# Fitting an antibody Fv to a plant non-specific lipid-transfer protein

The site on this non-specific lipid-transfer protein poses a mixed chemical problem. Its helices and loops present hydrophobic side chains beside arginines and aspartates, so a binder has to cover greasy surface without burying unpaired charge. All structures and binding outcomes here are computed, not measured.

Target: MKIHPVKGDRRVVVDSISLVDRLGPCINYLRAVGPLSPECCRGVSSLNRAAETTSDRQTACRCLKSANRRIPGLNQGAASSLPGKCNVNIGYPISPSVDCSKVK

Starting Fv: VH: EVQLVESGAEVKKPGASVKVSCKASGYIDEIDAITWVRQAPGQGLEWMGWIDLPGGRTNYAQRLQGRVTMTTDTSTSTAYMELRSLRSDDTAVYYCARGPMPELRNLGAGLDPWGQGTLVTVSS VL: DIQMTQSPSSLSASVGDRVTITCRASQSISDNLNWYQQKPGKAPKLLISAAKYLDSGVPSRFSGSGSGTDFTLTISSLQPDDFATYYCQQNRALPLTFGQGTKLEIK

The predicted pose of the binder on its target:
């Protein structure tokens, strides 16, 4: 897990520290105990933009799948609605059963 | 449901090595990690390290750095922990447990499930 | 390293009692605190994650609270099955660390 600067730009590799930093503000919404904050939606958008390759998107999918299964108190409805509520199309459902190998 | 089944008890002499296996029965997520925790007789729990399943990346407790190696065999869904240069104070029950990848720990659950434990006795 | 200190180290209680066990972290761990129950000869069993969220199948008499450095596990009405050793564990920072344990015995 790491951040790799690329020629005159800071390309952020999709990884779990990036998830923690970007989606931390989402946790209360994902547990259905708090509102969807603008900071949360910025995190969702930023993660989506950082996933530039098919490999990046598959990695993000696997991270979100694991988080969906492992976040204590997670509300599946909130998790499923998060990208849409933030106006972000990630291209796959956030669910415990998604097949990340099929993500393009 | 995922179960973790560990290899049988071992008796070793000081200076030897031990390799404990941890076989997962059932589906393990692509982003899961196996954590190893040991417990000396009558004592509490000591984290030994992690190995993530997708990349085989490891993170070891600093006290054990240089003496421990954790590996996986994804074809058999088995994780291994090898502890070298054994000393009498390495006598403990060695547990494997499933948790999220180390990087997801801040969003994730605690350790569940645990293996049944493997007693390693180191005596001269 | 983040040290986790439990109180008390042991206690005796009767069936039906309300029991409180505390856990203190040497620095803030937000809500990244798990509780485990361990019976003699058995592996630990996850009870609570993220300070307050009961694991599936854990009886509702168990509850957790706290954030930052001070955390509490409460058993509202002690049952015979609850006599065990309880451990807190932080998963905020590596190395992961456990409290020293609290042995809960029948009075």
């Amino acid at each position: 897990m790491k951040i790799h600067p690329v020629k005159g730009d800071r390309r952020v590799v999709v990884d779990s520290i990036s998830l923690v930093d970007r989606l931390g503000p989402c946790i209360n919404y994902l547990r259905a105990v708090g509102p969807l904050s603008p900071e949360c939606c910025r995190g969702v958008s930023s993660l989506n933009r950082a996933a530039e390759t098919t490999s990046d998107r598959q990695t993000a999918c696997r991270c979100l799948k694991s988080a969906n299964r492992r976040i204590p108190g997670l509300n599946q409805g909130a998790a499923s609605s998060l990208p849409g509520k933030c106006n972000v199309n990630i291209g796959y459902p956030i669910s415990p059963s998604v097949d990340c190998s099929k993500v393009k | 449901e995922v179960q973790l089944v560990e290899s049988g008890a071992e008796v070793k002499k000081p200076g030897a090595s031990v390799k404990v296996s941890c076989k997962a029965s059932g589906y393990i997520d692509e982003i899961d990690a196996i954590t190893w925790v040991r417990q000396a007789p009558g004592q509490g729990l000591e984290w030994m390290g992690w190995i993530d399943l997708p990349g085989g990346r490891t993170n070891y407790a600093q006290r054990l750095q240089g003496r421990v190696t954790m590996t996986t065999d994804t074809s058999t869904s088995t994780a291994y922990m090898e502890l070298r240069s054994l000393r009498s104070d390495d006598t403990a029950v060695y547990y494997c447990a499933r948790g999220p990848m180390p990087e997801l720990r801040n969003l994730g659950a605690g350790l569940d499930p645990w293996g049944q434990g493997t007693l390693v006795t180191v005596s001269s | 390293d983040i040290q986790m200190t439990q109180s008390p180290s042991s206690l005796s209680a009767s069936v039906g009692d309300r029991v409180t066990i505390t856990c203190r972290a040497s620095q803030s761990i937000s809500d990244n605190l798990n509780w485990y129950q361990q019976k003699p000869g058995k592996a630990p069993k996850l009870l609570i994650s993220a300070a307050k969220y009961l694991d599936s199948g854990v009886p509702s008499r168990f509850s957790g609270s706290g954030s930052g450095t001070d955390f509490t596990l409460t058993i509202s009405s002690l049952q015979p099955d609850d006599f065990a050793t309880y451990y807190c564990q932080q998963n905020r920072a590596l190395p992961l660390t456990f409290g020293q344990g609290t042995k809960l015995e029948i009075k």

Numbering is sequential along each chain, with no antibody scheme applied. Initially, VH CDR-H3 lies across target S16, I17, V20 and I71, while VL CDR-L2 covers target P72. VH D29, VH D32 and VL D31 form salt bridges with target R69, R70 and R31, respectively.

## 1. VH L107P/G108P

The predicted effect of VH L107P/G108P is much weaker binding than the starting design. In CDR-H3, L107 packs against target V20 and I71, while G108 grazes target R70 and P72. The variant has no reliable pose, perhaps because consecutive prolines restrict the loop's shape.

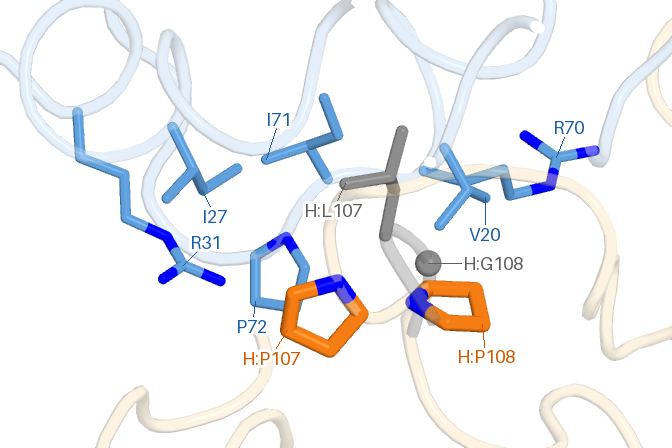
VH L107P/G108P laid onto the earlier pose near target V20, I71 and P72, with old side chains gray, new ones orange and target residues blue. Here and below, any dashes link polar atoms that lie close in one sampled model; a bond that most other predictions lack is treated as absent in the text.

## 2. VH G108P, VL D31N

With VH G108P and VL D31N, the Fv is predicted to bind more loosely than the start. Again no convincing pose emerges. Asparagine cannot reproduce CDR-L1's salt bridge to target R31, and proline stiffens CDR-H3, so either could be responsible.

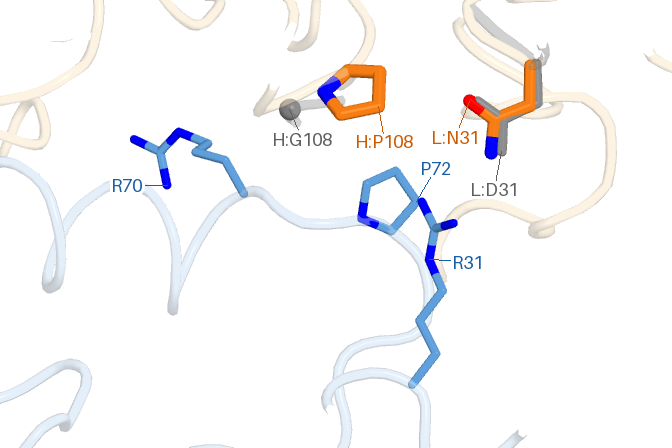
VH G108P and VL D31N laid onto the earlier pose, with target R31, R70 and P72.

## 3. VH L104I/N106W

For VH L104I/N106W, predicted binding goes up, making this the best design so far. The pose shifts, and residue 104 moves from target S16 to I17 and V20. Where asparagine packed only against target V20, tryptophan also reaches L23, G24, I27 and I71 and hydrogen-bonds to the V20 backbone. A broad ring plausibly suits this hydrophobic stretch, though neither mutation is isolated.

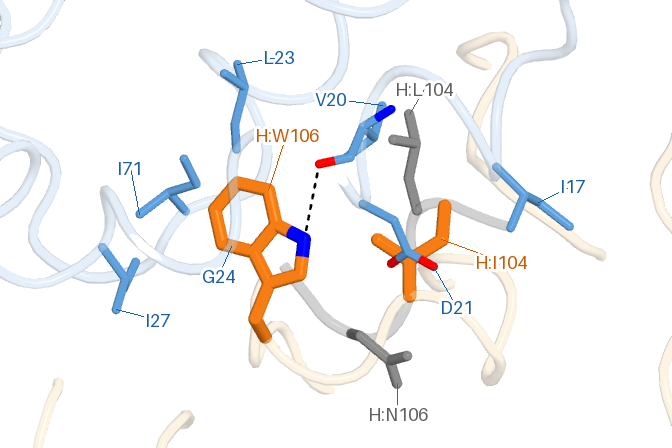
VH L104I/N106W with target I17, V20, L23, G24 and I27.

## 4. VH R57K/A109D, VL Y53F

The VH R57K/A109D, VL Y53F variant is a drop, with weaker predicted binding than the best design so far. D109 adds a salt bridge to target R70, F53 keeps tyrosine's contacts, and K57 loses a glancing touch on target I17. The pose shifts, however, separating VH M101 from target I17 and VH W106 from target I71, which may outweigh the new charge pair.

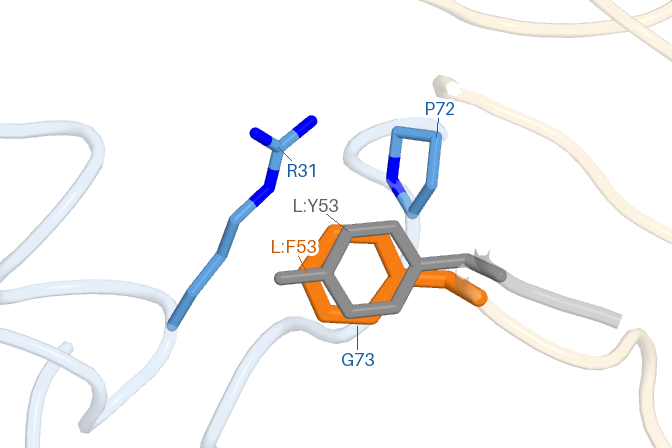
VL Y53F beside target R31, P72 and G73.

## 5. VH I31N/A109D

Against the best design so far, VH I31N/A109D is predicted to make a far poorer binder. No dependable pose remains. I31 in CDR-H1 had packed against target S66, A67 and R70, and A109 against R70. Making both polar may carry a heavy desolvation cost.

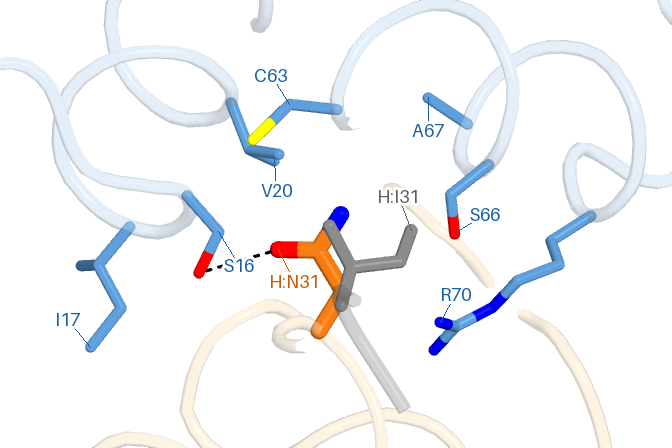
VH I31N with target V20, S66, A67 and R70.

## 6. VH E30D/M101A, VL D55Q

Combining VH E30D/M101A with VL D55Q greatly improves predicted binding, giving a new best design so far. The shorter D30 gives up a salt bridge to target R62 and only brushes S16 and I17. A101 still contacts target I17, and VL residue 55 has no steady contact before or after.

Elsewhere, VH R57 gains a salt bridge to target D15, VH D52 meets I17 and VH I31 meets S16, although VH I104 leaves I17 and VH W106 leaves I71. Smaller side chains may let VH settle more favorably.

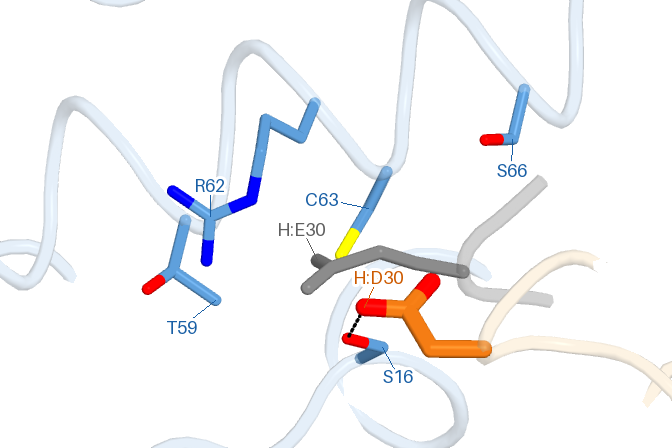
VH E30D with target S16, R62 and S66.

## 7. VH D52E, VL D31E

The computed effect of VH D52E with VL D31E is a large loss against the best design so far. E52 still touches target I17, but E31 loses the bridge to target R31. The VH R57 bridge to target D15 and a VH W106 hydrogen bond to target D21 also vanish. Both mutations preserve charge, so side-chain length seems to matter.

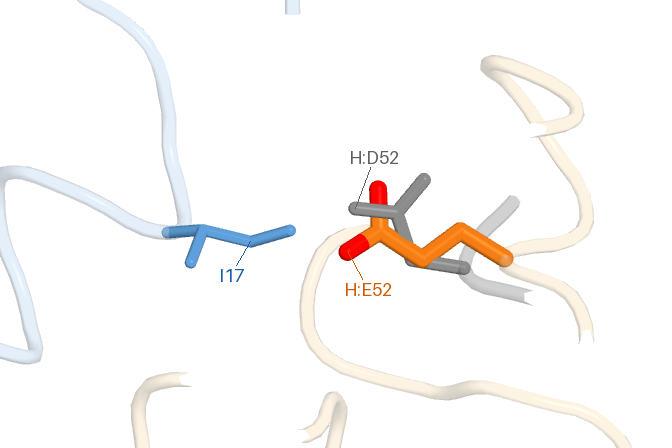
VH D52E beside target I17.

## 8. VH D30E/A101P, VL Y53L

VH D30E/A101P plus VL Y53L yields a much looser predicted binder than the best design so far. E30 recovers the bridge to target R62, but VH D29 loses one to R70. P101 retains target I17, while L53 holds target P72 and loses G73. Blame cannot be assigned to one mutation.

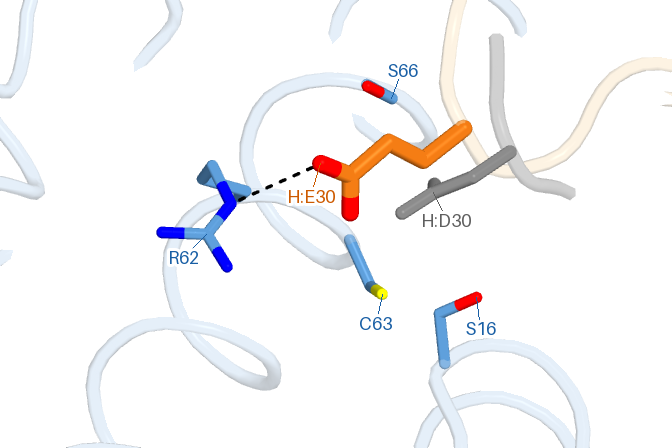
VH D30E with target S16, R62, C63 and S66.

## 9. VH D30E/G108V

With VH D30E/G108V, predicted binding falls far below the best design so far. E30 again pairs with target R62 and also hydrogen-bonds to S16, while V108 only grazes target P72. Hydrogen bonds from VH W106 to target D21 and VH L107 to target R31 disappear. Valine may distort CDR-H3, or glutamate may pull VH out of position.

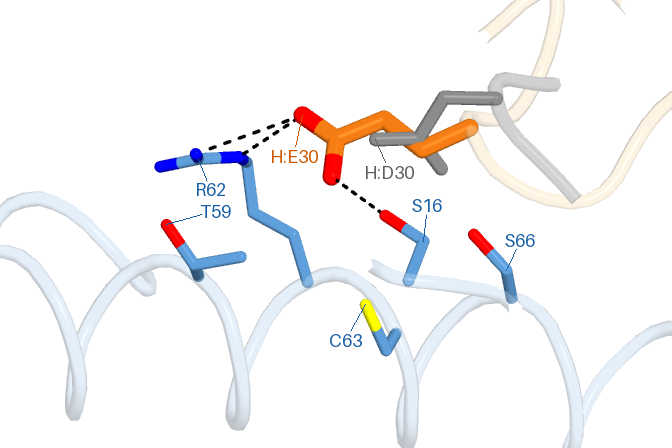
VH D30E with target S16, T59 and R62.

## 10. VH P54G/R98S/L107D

The VH P54G/R98S/L107D variant is a drop, predicted to bind much worse than the best design so far. It has no trustworthy pose. Serine removes a positive charge near target R70, but glycine sheds the proline ring that touched target I17, and aspartate puts charge where leucine covered target I71. Those losses probably dominate.

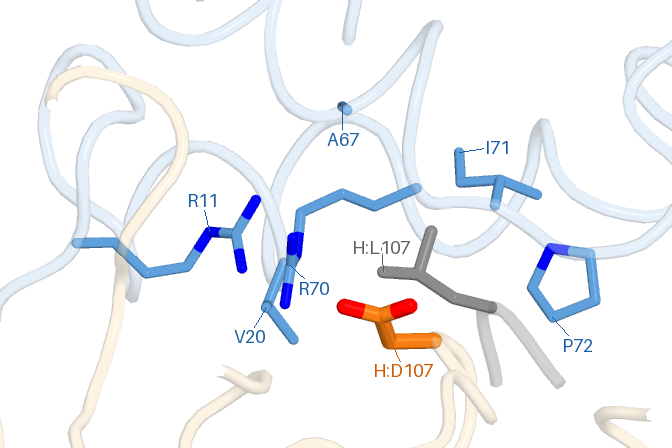
VH L107D with target V20, A67, R70 and I71.

## 11. VL D31S/S49R/Y53W

Relative to the best design so far, VL D31S/S49R/Y53W is predicted to bind far more poorly. The Fv adopts a different pose, with S31 lacking the bridge to target R31. Framework residue 49 trades target P72 for a hydrogen bond to the R70 backbone, and W53 covers target I71 and P72 but leaves G73. The added bulk may not fit the original arrangement.

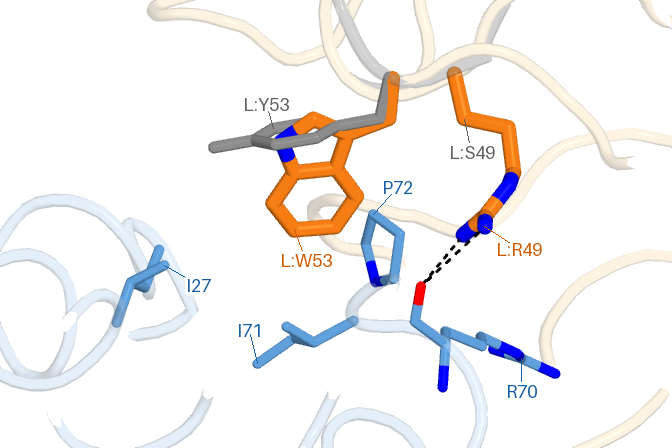
VL S49R/Y53W with target R70, I71 and P72, the old binder laid onto the new pose.

## 12. VH L53H/I104L/W106F

VH L53H/I104L/W106F reduces predicted binding relative to the best design so far. Residue 53 makes no steady contact either way, and L104 adds target I17. Phenylalanine keeps tryptophan's packing but lacks the ring NH to hydrogen-bond with target D21. That loss, along with the VH R57 bridge to target D15, may explain the decline.

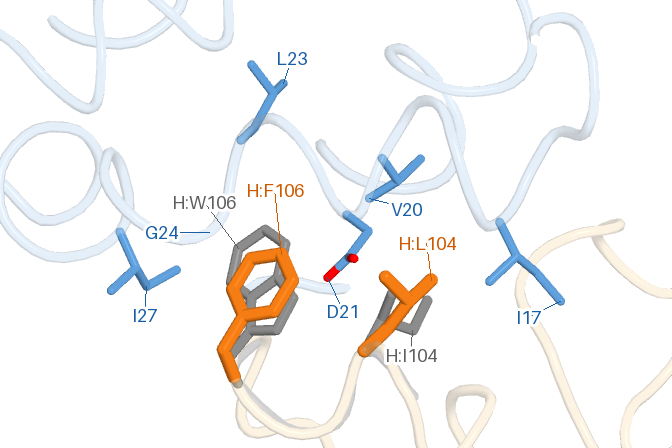
VH I104L/W106F with target V20, D21, L23, G24 and I27.

## 13. VH D32N/P54L

VH D32N/P54L gives a far looser predicted binder than the best design so far. Neutral N32 only skims target R70, where aspartate formed a salt bridge. L54 loses proline's contact with target I17, and VH R57 parts from target D15. Lost charge pairing and an altered CDR-H2 shape are both plausible causes.

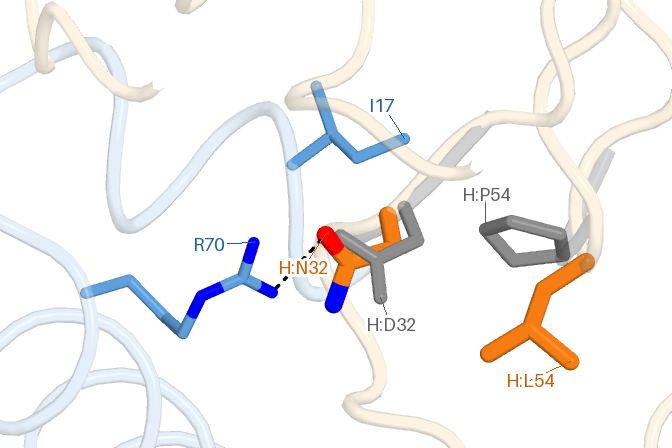
VH D32N/P54L with target I17 and R70.

## 14. VH I31L/W106L

For VH I31L/W106L, predicted binding drops sharply from the best design so far. L106 has no steady contact, abandoning tryptophan's whole patch from target V20 to I27. The pose shifts, and L31 exchanges target S66 and A67 for R70. Both side chains stay hydrophobic, suggesting that shape matters too.

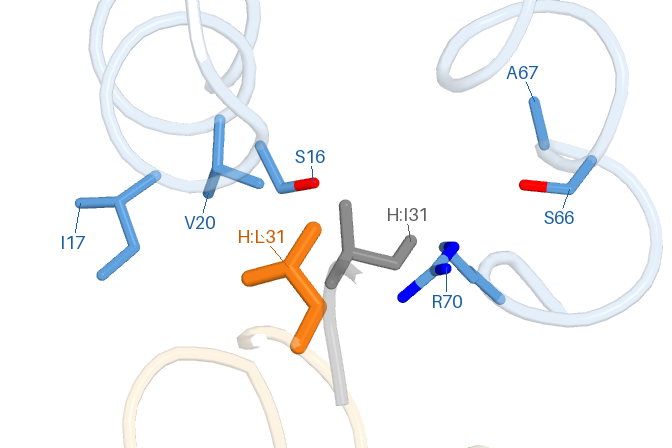
VH I31L with target S16, S66, A67 and R70.

## 15. VH I31V/R98Q

The VH I31V/R98Q variant is another drop, with much weaker predicted binding than the best design so far. Glutamine removes the like charge beside target R70. The smaller V31 keeps target S66 and gains V20 but loses S16 and A67, while VH W106 loses its hydrogen bond to target D21. Any electrostatic relief appears insufficient.

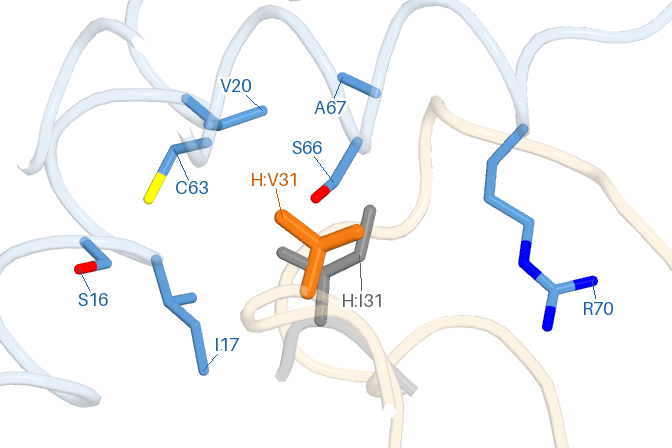
VH I31V with target S16, V20, S66 and A67.

## 16. VH D29S, VL Y53I

Against the best design so far, VH D29S with VL Y53I is predicted to make a better binder, and both mutations are kept. S29 replaces salt bridges to target R69 and R70 with a hydrogen bond to S66. I53 retains target P72 and G73, while VH L107 loses its backbone hydrogen bond to target R31. The contacts do not clearly explain the gain.

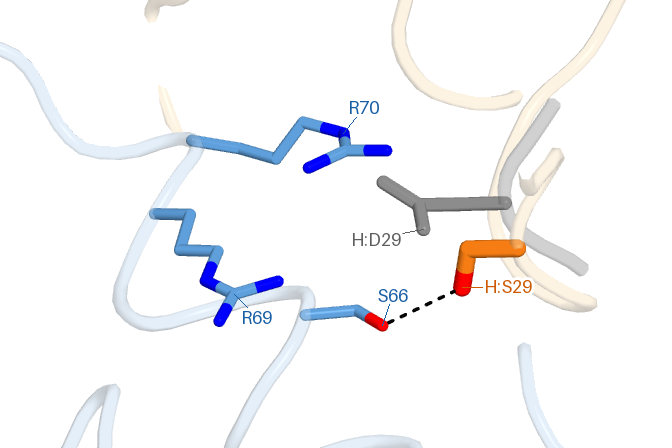
VH D29S with target S66, R69 and R70.

## What this target wants

The best design overall carries VH D29S/E30D/M101A/L104I/N106W and VL Y53I/D55Q. It has a confidently modelled interface and is predicted to bind far better than the start.

Final Fv: VH: EVQLVESGAEVKKPGASVKVSCKASGYISDIDAITWVRQAPGQGLEWMGWIDLPGGRTNYAQRLQGRVTMTTDTSTSTAYMELRSLRSDDTAVYYCARGPAPEIRWLGAGLDPWGQGTLVTVSS VL: DIQMTQSPSSLSASVGDRVTITCRASQSISDNLNWYQQKPGKAPKLLISAAKILQSGVPSRFSGSGSGTDFTLTISSLQPDDFATYYCQQNRALPLTFGQGTKLEIK

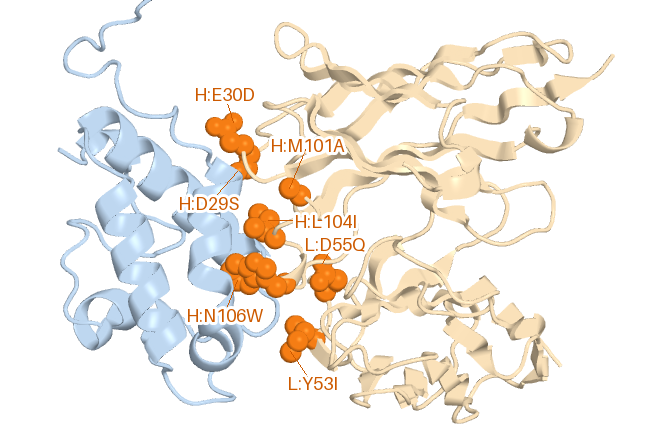
The final complex, with the target pale blue, the binder pale orange and side chains differing from the start as orange spheres.

Since mutations always came in groups, individual preferences are inferences. The predictions favor a hydrophobic center: VH W106 along target V20 to I27, hydrogen-bonding to D21; VH I31 against target S16, S66 and A67; and aliphatic VH I104 and L107 around target V20. At the edge, VL I53 suffices to cover target P72 and G73, beside small residues at VL 49 and 50.

They also favor specific charge pairs: VH D32 with target R70, VH R57 with target D15, and VL D31 with target R31. Short side chains do well at VH 29, 30 and 101, even at the cost of salt bridges to target R62 and R69.

On these predictions, avoid replacing VH G108, introducing charge at VH 107 or 109, reshaping VH I31 or W106, or lengthening the interface aspartates.